The target was a helix-turn-helix protein from Vibrio.

Target sequence: MTKKELHIYLMKEIMNTFSLIPKKAKQKEIAKILGISQPRVSELSRPEEFHYKFSIDKLLSLMEILNLQTSMKVLKGNSRKEVRKQIEELRGE

Starting nanobody (VHH) binder, numbered sequentially along the chain: EVQLVESGGGLVQAGGSLRLSCVASGIDKFSVYYAWYRQPPGNERDWVATILLELIEYADSVKGRFTVSRDNAKNTLYLQMNSLEPEDTATYYCWDVQRGIWGQGTLVTVSS

Predicted starting complex, target first:
């Protein structure tokens, strides 16, 4: 998962919360819940265009407001050998 | 295991009031997104109300008569039902929208 993909994923998860209501929440109401401006909500709803305008720290803070939980797994299999090789090459050993 | 348990249903005369409770157990963090649904005898489940943090929405048929609230300290969701009508007769369910979990339901019967 790339940095861009992670931003888009978190933005989508945040906005999906509001699409689960039978009556769609208005952007003004979403803005009040999230403690951000209405234009920022509009940007959140278009992650492909505006992912670069939201830091991971900001996205995690919005997820905390919604009690959304995330687990993350760092996959170190084949890349671990490559990292060690790169470190050894940089040290000249 | 996560469970939702509704209570407070019963028999009440038209014009009366009931307060339903939905207690969430087996959770480490109370969800922010709950709903009330009801199933009239022989019919499908109908949406009654939604609570997402401070955002509360009601079906038109109950607006002004029903009030949803929550007590985060008790992991409990409430439905206050006033001015009950025979058409409100149903099994009432709470739904944890984020976890996708339904309670067992509590029967409300409103007699004329």

All structures and outcomes were computed rather than measured, with each mutation judged by how a structure prediction model scored the interface.

Candidate 1 introduced Y33I in CDR1 of the binder. The starting design could not be placed reliably on the target, so Y33 had no assignable contacts. The candidate was superior by the score and became the incumbent. The binder's new I33 rested against target T17 and L20, suggesting that a compact aliphatic side chain suited this helical surface better than a large phenol.

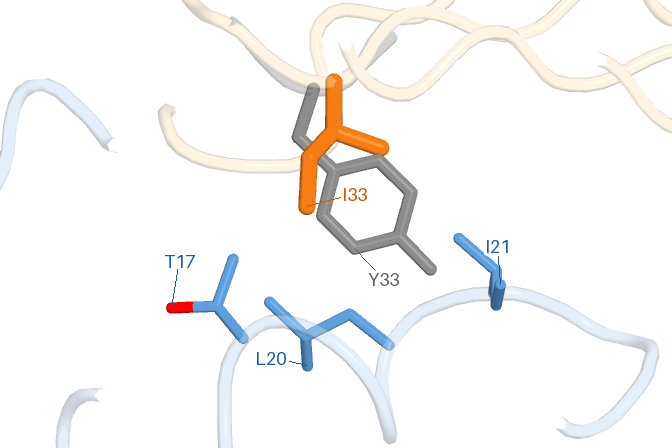
Y33I is shown with target T17, L20 and I21, with the old side chain in gray, the new one in orange and target residues in blue. The close-ups each come from a single predicted structure, whose polar contacts are dashed; the text goes by what most predictions agree on, which may be fewer bonds.

Candidate 2 carried V32T, at a CDR1 valine that lay against target L66 and N67. It scored as inferior to the incumbent. T32 still touched L66 and hydrogen-bonded to its backbone, but no longer met N67. Threonine is nearly the shape of valine, so the likely cost was exchanging a methyl group for a hydroxyl at a site that preferred nonpolar contact.

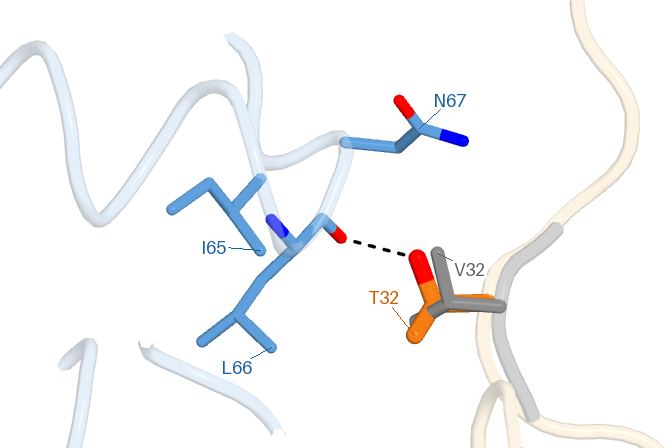
V32T is shown near target I65, L66 and N67.

Candidate 3 combined V32I/L53F. Binder V32 had contacted target L66 and N67, while L53, in CDR2, had contacted target I33. The pair was inferior by the score, and the model no longer settled on a binding mode. Both mutations added bulk and might have crowded the interface, but this comparison alone could not apportion the loss.

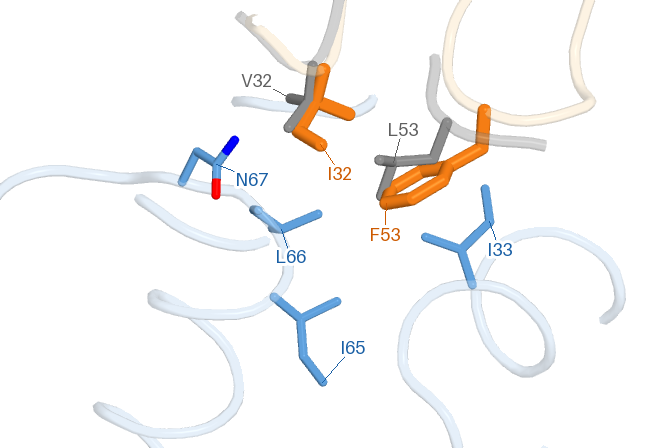
V32I/L53F is shown with target I33, I65, L66 and N67.

In candidate 4, L52A altered a CDR2 leucine that touched target T17, F18, I21 and I33. The score marked it inferior, and its placement on the target was uncertain. Alanine presumably could not reach across this largely hydrophobic patch as leucine had.

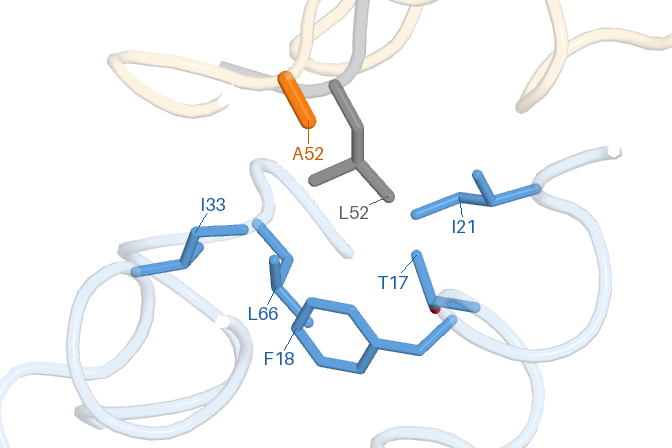
L52A is shown among target T17, F18, I21, I33 and L66.

Candidate 5 made K29F in CDR1, where the lysine had both leaned on and hydrogen-bonded to target N67. The score was essentially unchanged, and the incumbent was retained. F29 lay against target N67 and Q69 without the hydrogen bond. Either the added contact offset that loss or the position contributed little.

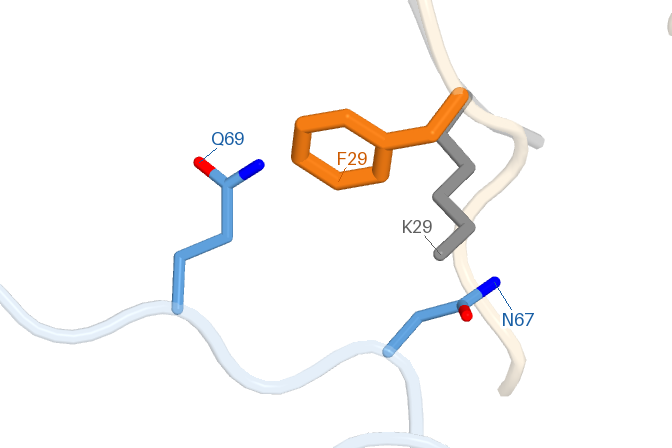
K29F is shown beside target N67 and Q69.

Candidate 6 tested I33L at the binder isoleucine that met target T17 and L20. It was comparable to the incumbent by the score and was not adopted. L33 retained only the L20 contact, which suggested that aliphatic contact with L20 mattered more than the branching of the side chain.

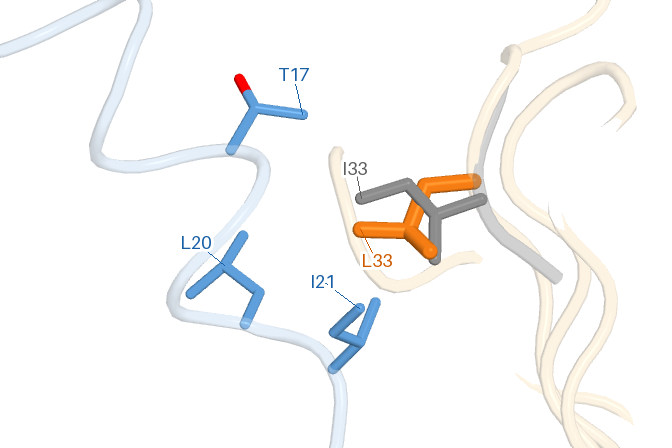
Binder I33L is shown with target T17, L20 and I21.

Candidate 7 placed V32N at the binder valine adjoining target L66 and N67. It proved markedly inferior by the score, with no dependable model of the complex. Asparagine is more polar than threonine and lacks valine's branched shape, so the larger loss was consistent with a need for a nonpolar side chain here.

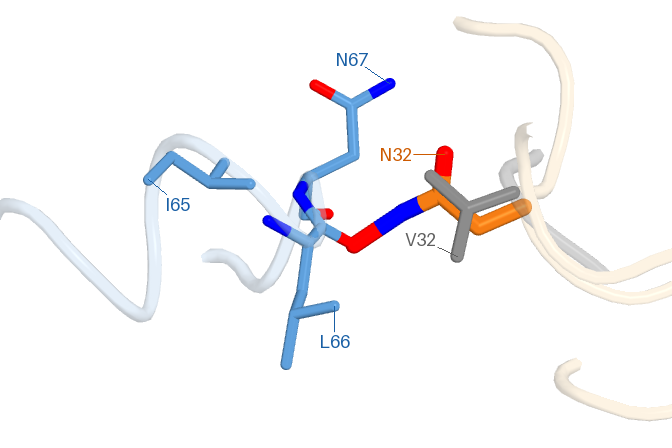
V32N is shown near target I65, L66 and N67.

Candidate 8 introduced Q98R in CDR3, where the glutamine had hydrogen-bonded to the backbone of target L66. By the score it was superior, and it replaced the incumbent. R98 kept that bond, added others to target T17 and the N67 backbone, and lay against L68. Arginine's length and multiple hydrogen-bond donors probably let it bridge these sites.

CDR2 contacts shifted as well. Binder L53 gained target I65 and L55 gained F18, whereas T50 lost P22 and L52 lost target I33. Binder E57 gave up a hydrogen bond to the K23 backbone and came near the like-charged target E29.

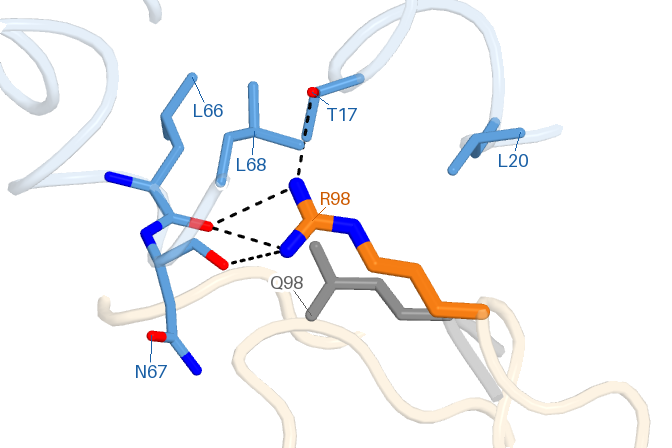
Q98R is shown with target T17, L20, L66, N67 and L68.

Candidate 9 paired F30R/E57I. Binder F30, in CDR1, had only grazed target N67, while E57, in CDR2, had rested on target I21 and K23 close to E29. The score found the pair superior, and both mutations entered the incumbent. R30 made no persistent contact with the target. I57 kept I21 and K23, added A25 and removed the pairing of negative charges. Binder K29 meanwhile lost its interactions with N67, and L55 lost F18. Better packing and relief of repulsion at position 57 offered a plausible explanation, although this candidate did not separate the two mutations.

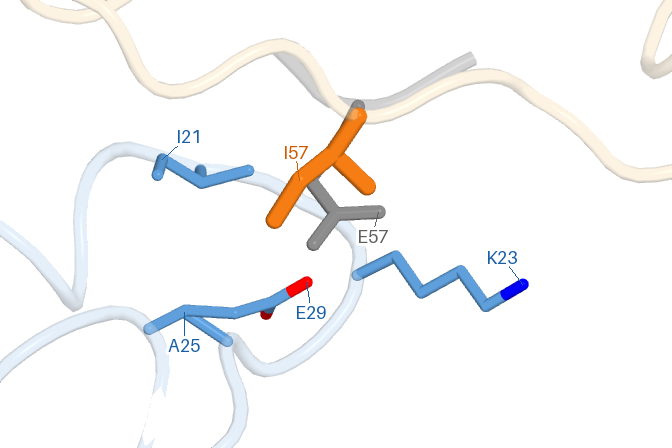
E57I is shown with target I21, K23, A25 and E29.

Candidate 10 carried L52S/L55G in CDR2. Binder L52 had covered target T17, F18 and I21, and L55 had touched target E29 and I33. The result was strongly inferior by the score, and the binder could not be positioned with confidence. Removing both leucines probably stripped away much of the hydrophobic contact, and glycine may also have loosened the loop. The loss agreed with that for L52A, but the share due to L55G remained unknown.

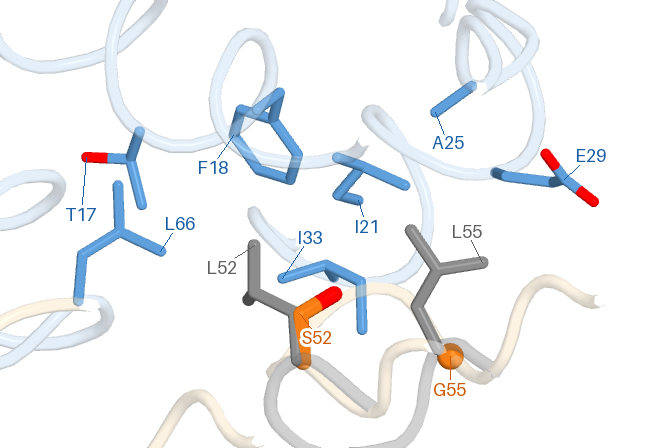
L52S/L55G is overlaid on the earlier design's pose, with target T17, F18, I21, A25, E29, I33 and L66.

In candidate 11, L53Y changed the binder leucine lying against target I33 and I65. The score placed it as far inferior to the incumbent. Y53 preserved both contacts and even hydrogen-bonded to the I65 backbone. However, binder L52 lost target T17 and I21, and R98 lost its bond to the N67 backbone. The larger ring seemed to be accommodated at the expense of other parts of the interface.

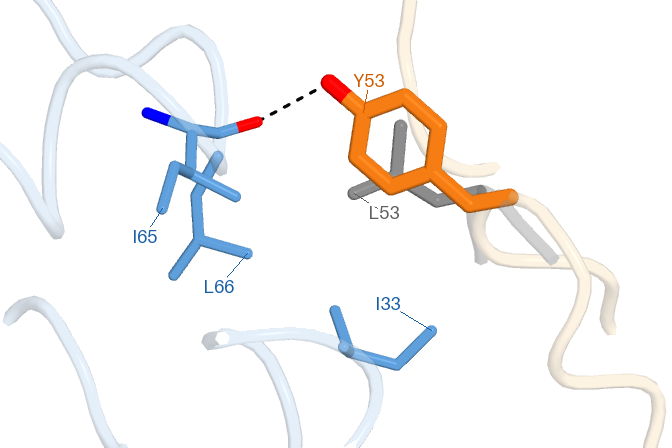
L53Y is shown beside target I33, I65 and L66.

Candidate 12 restored two starting residues through I57E/R98Q. Binder I57 had contacted target I21, K23 and A25, while R98 had touched L68 and hydrogen-bonded to T17 and the backbones of L66 and N67. This combination was substantially inferior by the score. E57 touched only K23 and again approached target E29, and Q98 kept only the bond to L66. Binder L52 exchanged target T17 for I33, and K29 and the R30 backbone picked up interactions with N67. These apparently did not compensate for the sparser contacts and renewed repulsion.

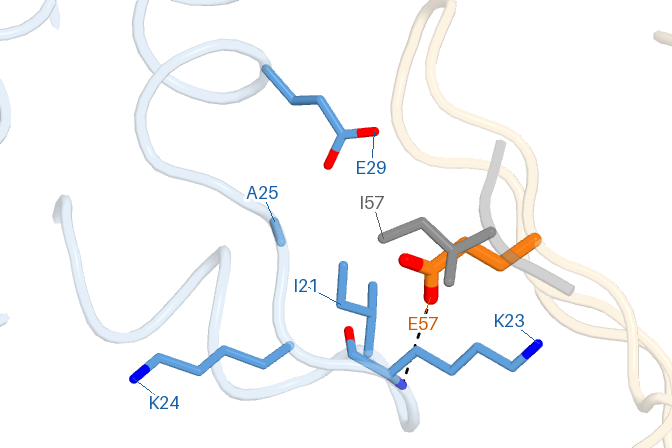
I57E is shown with target I21, K23, K24, A25 and E29.

Candidate 13 made I57D at the binder isoleucine resting on target I21, K23 and A25. Its score was inferior by a wide margin. D57 lay against K23, forming a salt bridge and a hydrogen bond to its backbone, but left I21 and A25. Elsewhere, binder W47 lost K23, L53 lost I65 and R98 lost its bond to N67, while T50 gained P22, L55 gained I21 and the R30 backbone bonded to N67. The salt bridge appeared to be a poor exchange for nonpolar contact with this target loop.

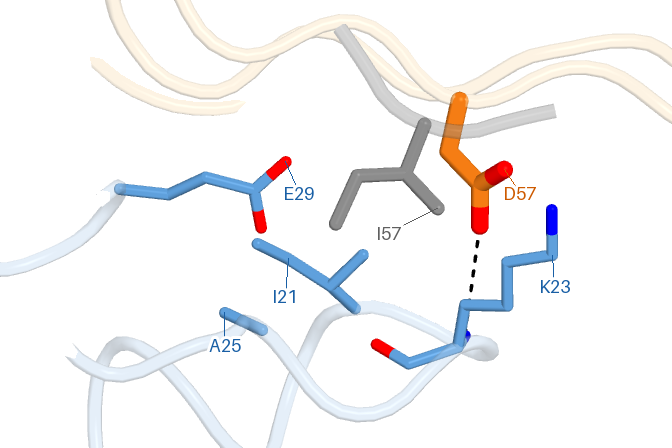
I57D is shown with target I21, K23, A25 and E29.

Candidate 14 applied I57E alone, again replacing the side chain that met target I21, K23 and A25. It was inferior by the score. E57 touched only I21, which binder L55 now also reached, and sat near target E29. Because R30 was still present, this result supported a contribution from E57I to the gain in candidate 9. The loss was smaller than with I57E/R98Q, consistent with a separate contribution from R98.

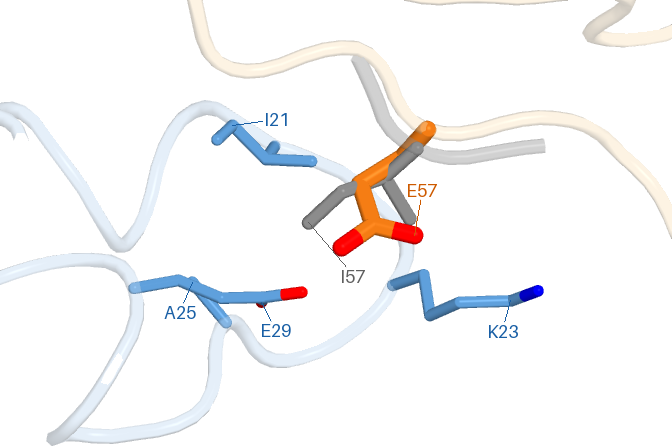
I57E is shown near target I21, K23, A25 and E29.

Candidate 15 carried V32I alone, at the binder valine touching target L66 and N67. The score barely distinguished it from the incumbent, which stayed in place. I32 made the same contacts, so a slightly larger aliphatic residue seemed acceptable. This pointed to L53F as the likelier liability in candidate 3, in line with L53Y, although the background sequence had since changed.

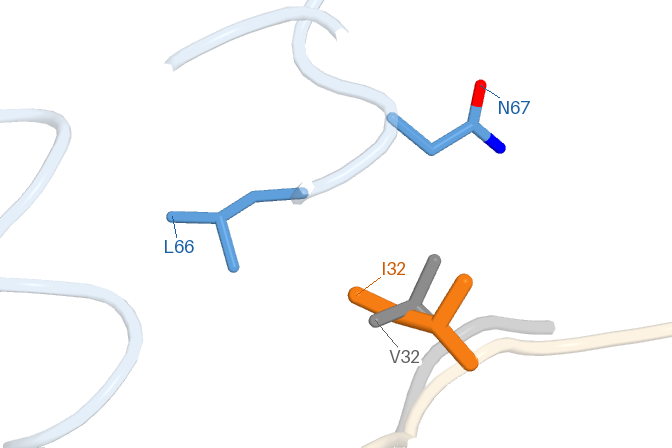
V32I is shown beside target L66 and N67.

Candidate 16 combined T50A/Y58V in CDR2. Binder T50 had contacted target I21, and Y58 had only brushed K23. The candidate was greatly inferior by the score. Yet A50 still met I21, V58 still brushed K23, and binder I33 gained contact with I21. The contacts did not explain the loss, and neither mutation was tested alone.

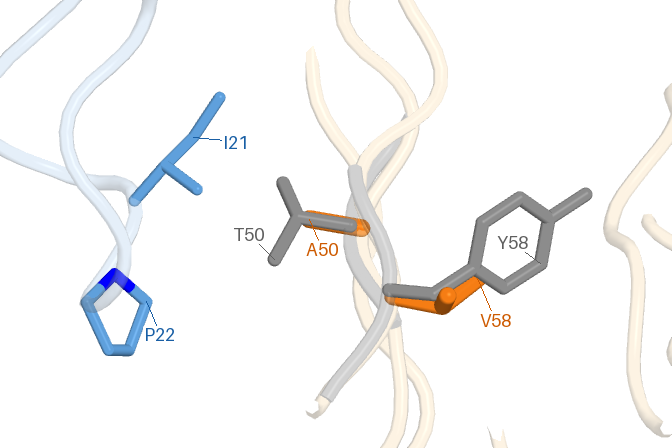
T50A/Y58V is shown with target I21 and P22.

The best design overall was candidate 9, which carried F30R/Y33I/E57I/Q98R relative to the start. It was far superior to the starting design by the score, and its interface was predicted with confidence.

Final sequence: EVQLVESGGGLVQAGGSLRLSCVASGIDKRSVIYAWYRQPPGNERDWVATILLELIIYADSVKGRFTVSRDNAKNTLYLQMNSLEPEDTATYYCWDVRRGIWGQGTLVTVSS

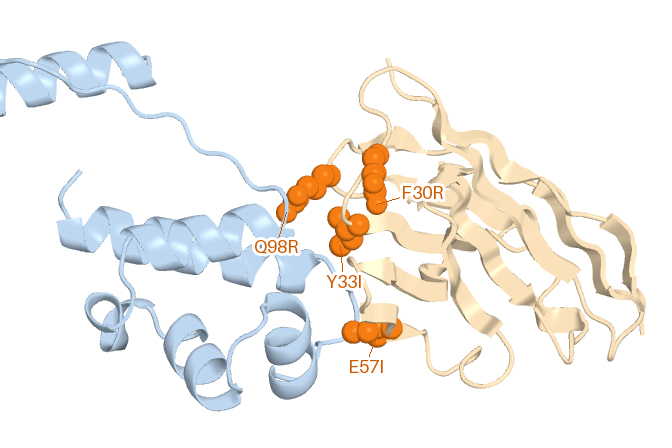
The final complex is shown with the target in pale blue, the binder in pale orange and side chains differing from the start as orange spheres.

The predictions favored a largely aliphatic binder surface supported by one hydrogen-bonding arginine. In CDR1, position 32 suited valine or isoleucine against target L66 and N67, and position 33 suited isoleucine or leucine against target L20. In CDR2, they favored leucine at 52 over target T17, F18 and I21, leucine at 53 against target I33 and I65, and isoleucine at 57 on target I21, K23 and A25. In CDR3, arginine was preferred to glutamine at 98, where it linked target T17 to the L66 and N67 backbones.

Other modelled contacts were not tested individually: binder W47 with target P22 and K23, T50 with I21, E54 and L55 with target I33, L55 with E29, and V97 with L20. Binder D60 formed a salt bridge with target K23, which also lay near the like-charged binder K63.

The predictions disfavored polar residues at binder position 32, tyrosine at 33, small side chains at 52, aromatic rings at 53, acidic residues at 57 and the joint shortening of 50 and 58. Against this target, a new hydrogen bond or salt bridge was not favored when it came at the cost of established hydrophobic packing.